The starting design was an 81-residue, three-helix minibinder directed at the nucleoside diphosphate kinase regulator of Solimonas. All structures and effects on binding described here were computed, not measured.

Target sequence: MSRALRPAPPLLIERGQYERLRAVALAALDALPELAGTLLDEIERATLVGADALPADVVALGRAVRYQDEASGAIRSVRVVLPHEADPATQRISVLTPVGAALIGLREAQRMPWTLNGETRVLSVLRVGELS

Starting binder sequence: VEDLDDFERDLAILTYLPASWGILQAAKRERDPEGKRALVALYLRRRRQFRERLRGYDSEVRRQQQRNFRRFDREIRRLAQ

Backbone model:
């Protein structure tokens, strides 16, 4: 409950992507209220920047991101995408998931609490952008 | 220590549901008849993949996912007419 006030890192979102994310979340409120509400809460606290002002190390739609689940130590590489673009076989996860909503707008080295089925975990952003 | 299979399973289920919803919304908005048919086909392909994935789950989980998809499946059938 109180973690949202204390640990939430600043978010950066490009203005056009913000509009798409907001439209998706509002459209999903009836069918997927918890996922949509989580996404709305995150994007509405973000600082919006212009297209040329989004740093390359910020998680954004379509960018590769490597993150660590600190509880298990597991490291995963994904792309956060819009819901219709999601494909688990190619590591593309919807922004309308707990992990996708938690990742969007974070910068490299930031840590973010997130929750799945009542279990709270912390993810760490290790790298944003193409990984080699 | 939580079983990683259960955690990953729950995350996978949450991936398919919003993805299917998203494909349905895209199909509803698509004005090109060929594009709309392609999106309906994509929805049905993902739905089959999910049903196949669910075969390893107990019947209560499968029934809950069938309930979660009932409205979406009905709407996609309307678009396919």
């Amino acid at each position: 409950m109180s973690r949202a006030l204390r640990p939430a890192p600043p978010l950066l979102i490009e203005r056009g992507q913000y509009e798409r994310l907001r439209a998706v979340a509002l459209a999903a409120l009836d069918a997927l209220p918890e996922l949509a509400g989580t996404l709305l809460d995150e994007i509405e606290r973000a600082t919006l920047v212009g297209a040329d002002a989004l740093p390359a190390d910020v998680v954004a739609l379509g960018r590769a991101v490597r993150y660590q689940d600190e509880a298990s130590g597991a490291i995963r590489s994904v792309r956060v995408v819009l819901p219709h673009e999601a494909d688990p076989a190619t590591q593309r996860i919807s922004v309308l998931t707990p992990v996708g909503a938690a990742l969007i707008g974070l910068r490299e080295a930031q840590r973010m609490p997130w929750t799945l089925n009542g279990e709270t975990r912390v993810l760490s952003v290790l790298r944003v952008g193409e990984l080699s | 220590v939580e079983d990683l299979d259960d955690f990953e399973r729950d995350l996978a289920i949450l991936t398919y549901l919003p993805a299917s919803w998203g494909i349905l919304q895209a199909a509803k908005r698509e004005r090109d008849p060929e594009g709309k048919r392609a999106l309906v086909a994509l929805y049905l392909r993902r739905r089959r993949q999910f049903r196949e994935r669910l075969r390893g789950y107990d019947s209560e989980v499968r029934r809950q996912q069938q309930r979660n998809f009932r409205r979406f499946d009905r709407e996609i059938r309307r678009l396919a007419q």

Helix 1 formed most of the interface. Binder F7 lay against target W114, L116 and R121, while binder W21 sat among target A27, A28, L32, P83 and L96. Between them, binder L11, L14 and P18 covered target V99, P98 and L96. Salt bridges joined binder E8, R46 and R71 to target R76, D87 and D30, respectively. Each candidate was made from the incumbent, the best design so far, and substitutions always refer to the binder.

## Candidate 1

Together, L4→N, L11→F, T15→W and W21→Y were predicted to diminish binding greatly. Loop residue L4 had no stable partner, but the others had touched target V99, P88 and the hydrophobic patch around L32, respectively. Reshaping this face may have spoiled its fit, although no reliable pose emerged to show how.

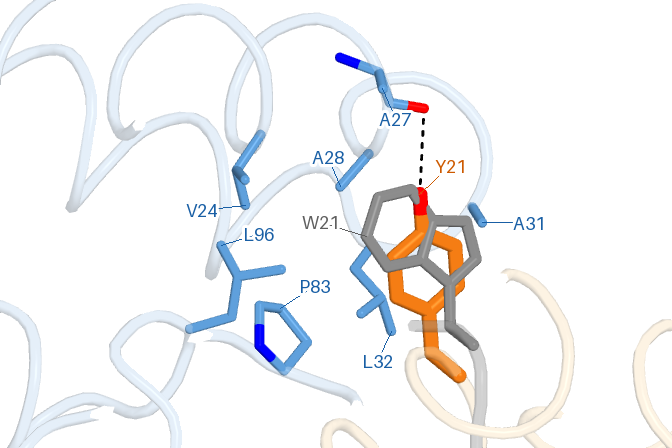
W21→Y is shown near target A27, A28, L32, P83 and L96, with the old side chain gray, the new one orange and target residues blue. Here and below, any dashes link polar atoms that lie close in one sampled model; the description keeps to bonds found in a majority of the models.

## Candidate 2

Predicted affinity rose with R47→M, and this candidate became the incumbent. Neither side chain at this helix 2 position engaged the target consistently, so the contacts did not explain the gain.

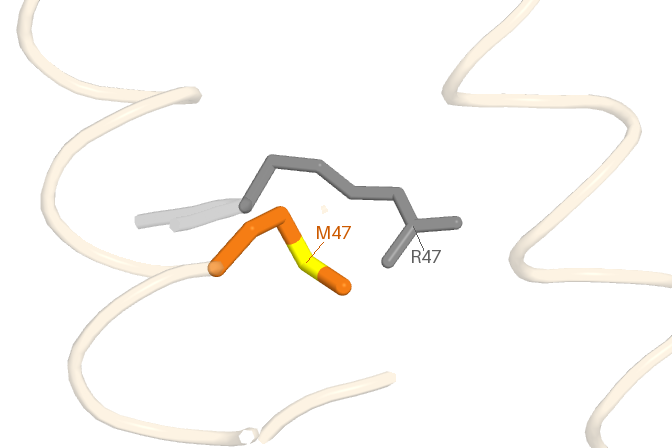
R47→M is shown with no target residue near enough to draw.

## Candidate 3

F7→W was expected to reduce affinity and was not retained. Tryptophan kept the contacts with target W114, L116 and R121 and also reached E119. The larger ring may have fitted less comfortably despite touching more of the target.

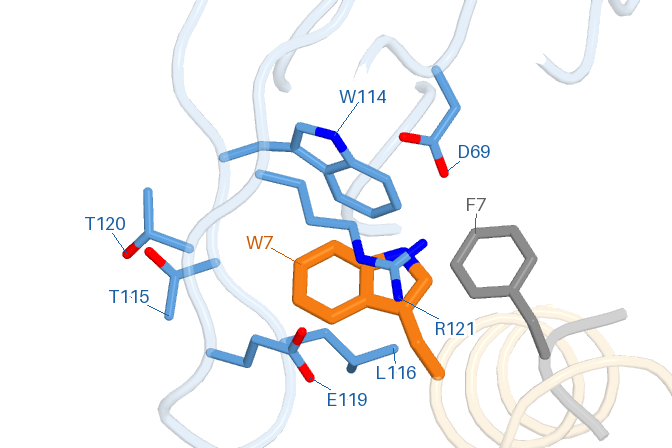
F7→W is shown beside target W114, L116, E119 and R121.

## Candidate 4

With E8→N, L11→F, L14→N and P18→I, predicted affinity fell sharply. The binder could not be placed with confidence. Asparagine removed the charge that had paired with target R76 and the leucine that had covered target P98 and L116, both plausible costs. The other substitutions added bulk where the incumbent met target V99, L35 and L96.

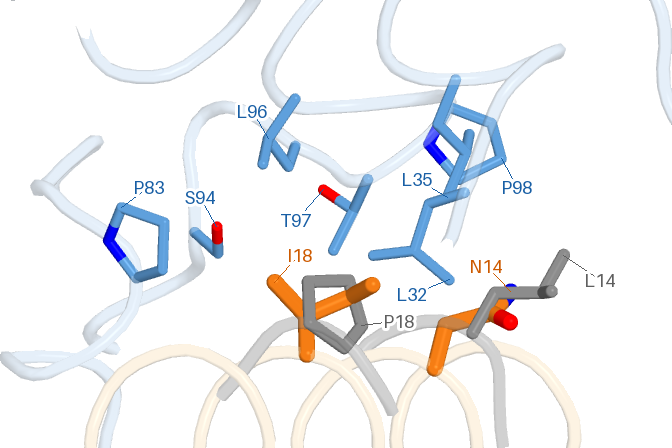
P18→I and L14→N are shown with target L35, L96 and P98.

## Candidate 5

The combination F7→W, D10→E, L11→V and L14→Y was predicted to diminish binding severely. Binder position 7 left target W114, L116 and R121 for Y67 and R76. Binder Y14 spread onto target L35 and T97, while binder E10 and V11 only grazed the surface. The shifted pose may have mattered more than any individual side chain.

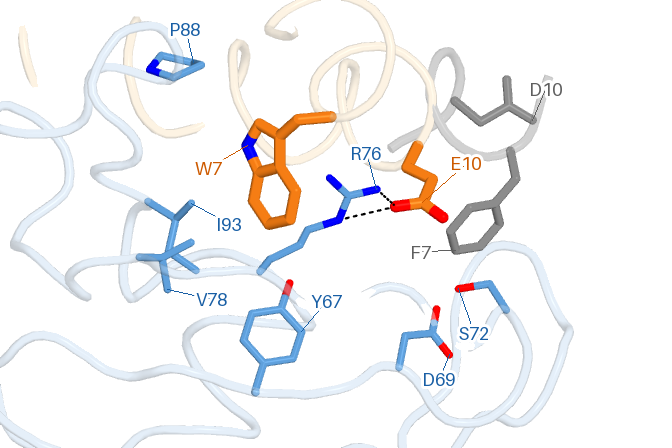
F7→W and D10→E are shown near target Y67 and R76, with the old binder superposed on the new pose.

## Candidate 6

Pairing T15→N with Y16→V lowered predicted affinity. Both original residues had rested on target P88. Asparagine instead met target I93 and hydrogen-bonded to the S94 backbone, whereas valine found no lasting partner. Uncovering the proline may have outweighed the new bond.

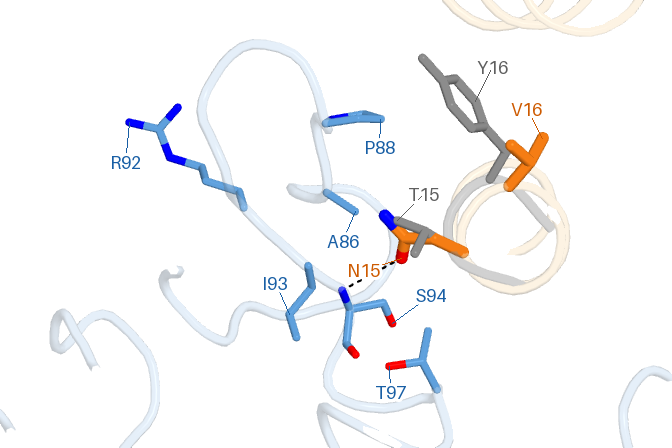
T15→N and Y16→V are shown with target P88, I93 and S94.

## Candidate 7

F7→I with A12→V was expected to reduce affinity. Isoleucine retained target L116 but lost W114 and R121, and binder position 12 stayed out of contact. Binder L14 gained target L35, but the salt bridge from binder E8 to target R76 disappeared. Either loss could have contributed.

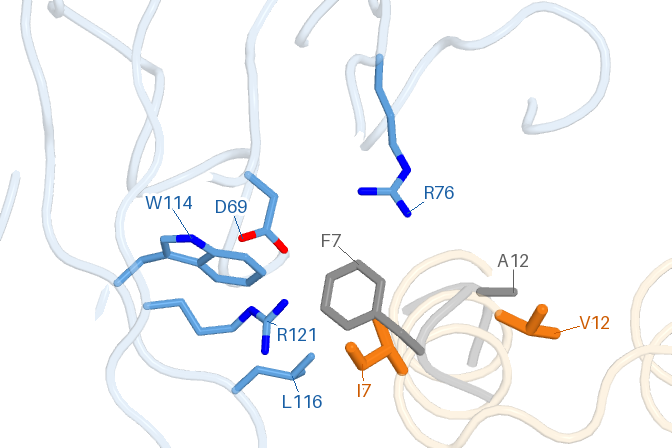
F7→I and A12→V are shown with target R76, W114, L116 and R121.

## Candidate 8

T15→N with L42→R was predicted to boost binding, and both were carried forward. Asparagine stayed on target P88, and arginine brushed target H84. Binder P18, A19 and V61 gained target T97, A86 and N117, respectively, although binder R71 lost its salt bridge. Unlike candidate 6, this design kept binder Y16, which may partly explain the difference.

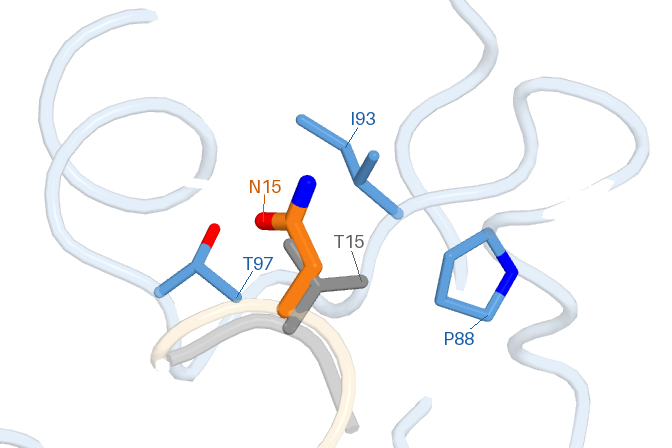
T15→N is shown beside target P88, I93 and T97.

## Candidate 9

Predicted affinity fell steeply with F7→W, A19→H, R46→L and F72→D. Binder positions 7 and 19 kept their partners. Leucine, however, gave up arginine's salt bridge to target D87 and hydrogen bond to the A86 backbone, and aspartate lost the nonpolar contact with target A31. Support from helices 2 and 3 was probably weakened.

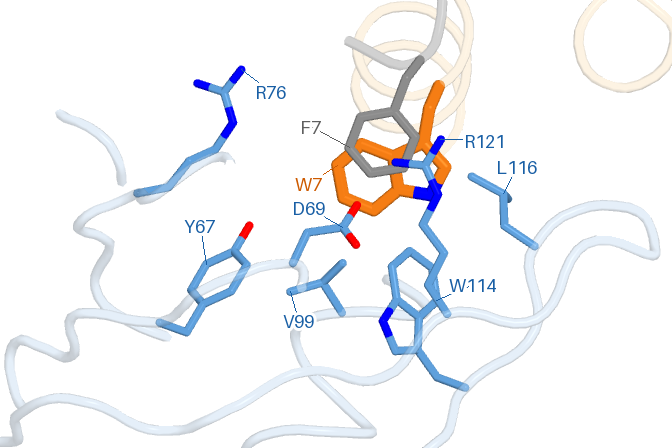
F7→W is shown among target V99, W114, L116 and R121.

## Candidate 10

P18→A and F50→M were together expected to enhance affinity, giving a new incumbent. Alanine touched only target L96, where proline had also met S94 and T97, and binder position 50 remained off the interface. Binder N15 gained a hydrogen bond to the target S94 backbone, while binder F7 and I23 reached target E119 and H84. Removing a proline may have relaxed helix 1, but its effect was not isolated.

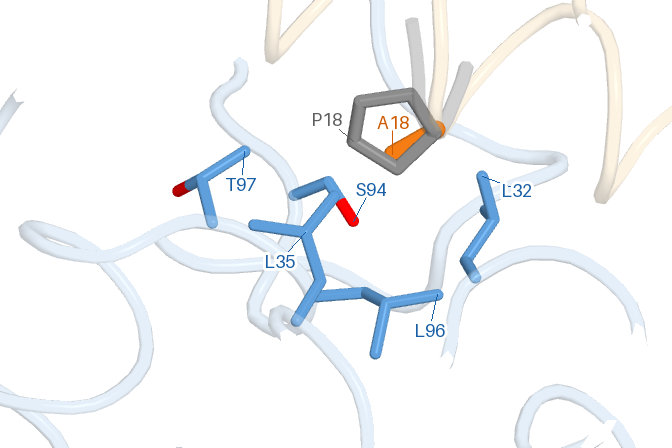
P18→A is shown with target S94, L96 and T97.

## Candidate 11

A12→V with R46→K was predicted to diminish binding. Valine again had no partner. Lysine preserved the salt bridge to target D87 but lost the packing against it and the hydrogen bond to the A86 backbone. Binder Q49 also lost hydrogen bonds to target D87 and A89. This loop appeared to favor arginine's broad guanidinium group over charge alone.

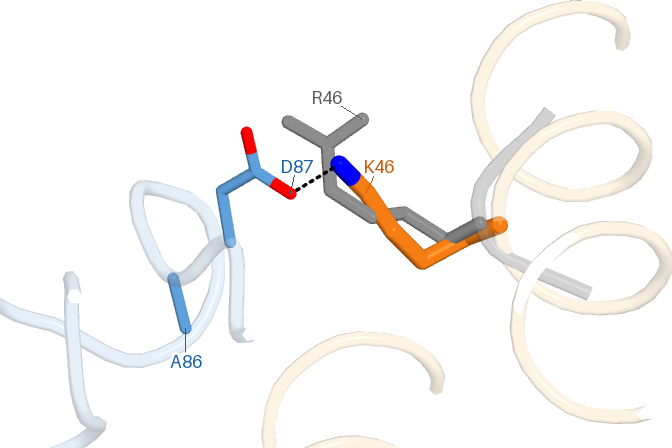
R46→K is shown beside target A86 and D87.

## Candidate 12

Combining N15→T and G22→N produced a large fall in predicted affinity. Threonine kept target P88 but lost I93, T97 and the S94 hydrogen bond. Binder N22 pressed against target P83 and H84, which glycine had only skimmed, so crowding may have added to the cost.

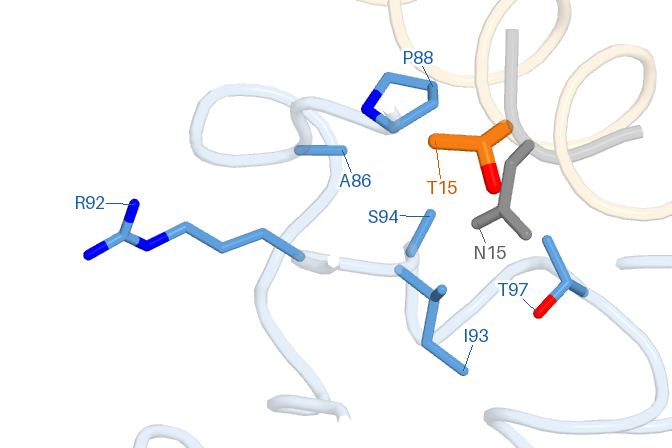
N15→T is shown with target P88, I93, S94 and T97.

## Candidate 13

L17→Q, A18→V, Q49→D and F72→M were jointly expected to reduce affinity markedly. Valine added target S94 and T97, but binder N15 lost its hold on both. Binder positions 17 and 72 disengaged from target L32, leaving that hydrophobic residue less covered. Binder D49 lost glutamine's hydrogen bonds to target D87 and A89, and its charge may have repelled D87.

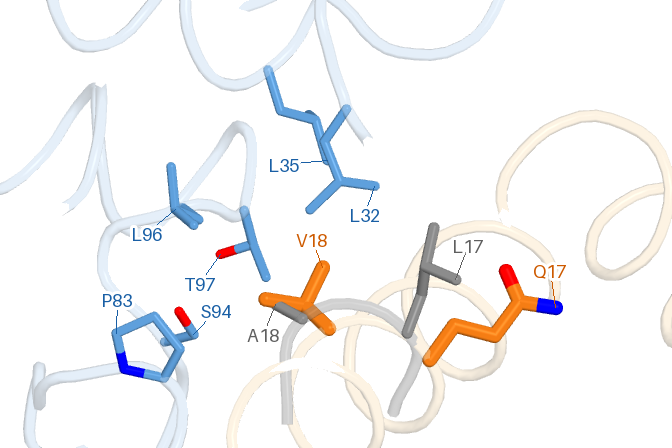
A18→V and L17→Q are shown with target L32, S94, L96 and T97.

## Candidate 14

With D5→P, F7→I, A26→L and Q64→A, predicted affinity rose, and all four entered the incumbent. Leucine settled against target H84, which alanine had scarcely reached. Isoleucine lost target E119 but, unlike in candidate 7, held W114, L116 and R121. Binder positions 5 and 64 made no persistent contact. Better coverage of the histidine was a plausible contributor, though no substitution could be credited alone.

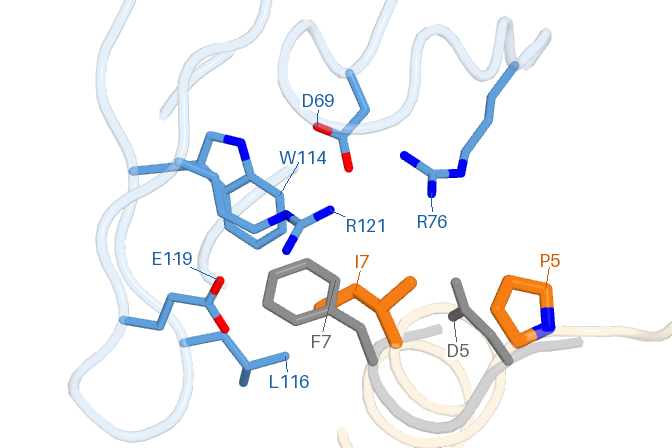
F7→I and D5→P are shown with target R76, W114, L116 and R121.

## Candidate 15

N15→Y with L17→M was predicted to diminish binding substantially. Methionine stayed on target L32, and tyrosine kept target P88, I93 and T97 but lost the S94 hydrogen bond. Binder I7 also lost target W114, and binder L11 lost target V99 and L116, suggesting that the bulky ring disturbed the seating of helix 1.

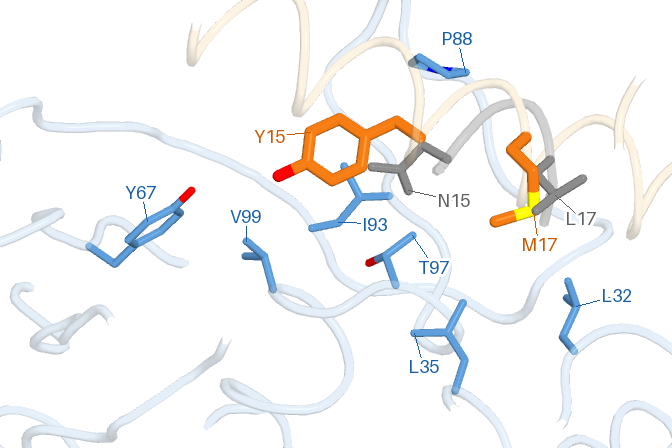
N15→Y and L17→M are shown with target L32, P88, I93 and T97.

## Candidate 16

G22→L alone sent predicted affinity far lower. Leucine lodged against target P83 and H84, while binder N15, A19 and W21 lost target T97, A86 and P83, respectively. Despite some new contacts elsewhere, the side chain probably acted as a wedge where glycine had allowed close approach, consistent with candidate 12.

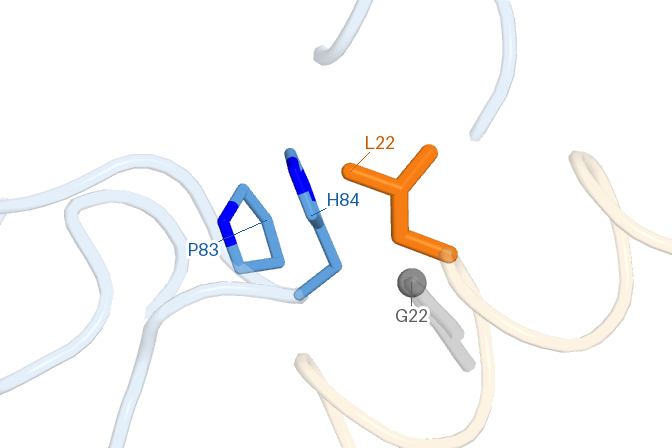
G22→L is shown beside target P83 and H84.

## The resulting design

Candidate 14 was the best overall, with predicted affinity far above that of the start. It carried D5→P, F7→I, T15→N, P18→A, A26→L, L42→R, R47→M, F50→M and Q64→A.

Final binder sequence: VEDLPDIERDLAILNYLAASWGILQLAKRERDPEGKRALVARYLRRMRQMRERLRGYDSEVRRAQQRNFRRFDREIRRLAQ

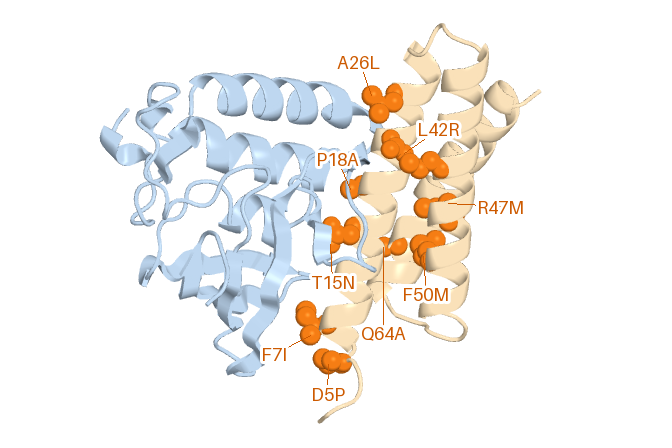
The final complex is shown with the target pale blue, the binder pale orange and side chains differing from the start as orange spheres.

## What the predictions favored

The predictions favored a largely hydrophobic helix 1 face. Binder I7 and L11 covered target W114 and L116, binder L14 and Y16 met target P98 and P88, and binder L17 and W21, joined by F72 from helix 3, surrounded target L32. Binder L26 extended this face to target H84. The preferred polar residues were binder E8 opposite target R76, binder N15 bonding to the target S94 backbone, and binder R46 at target A86 and D87. Small residues suited binder positions 18 (alanine) and 22 (glycine).

The clearest things to avoid were leucine at binder position 22 and tryptophan at 7, each predicted to diminish binding on its own. Aromatic residues at binder position 15, polar replacements at 14, 17 or 72, and loss of arginine at 46 were also disfavored, but only in combinations, so their individual costs remained uncertain.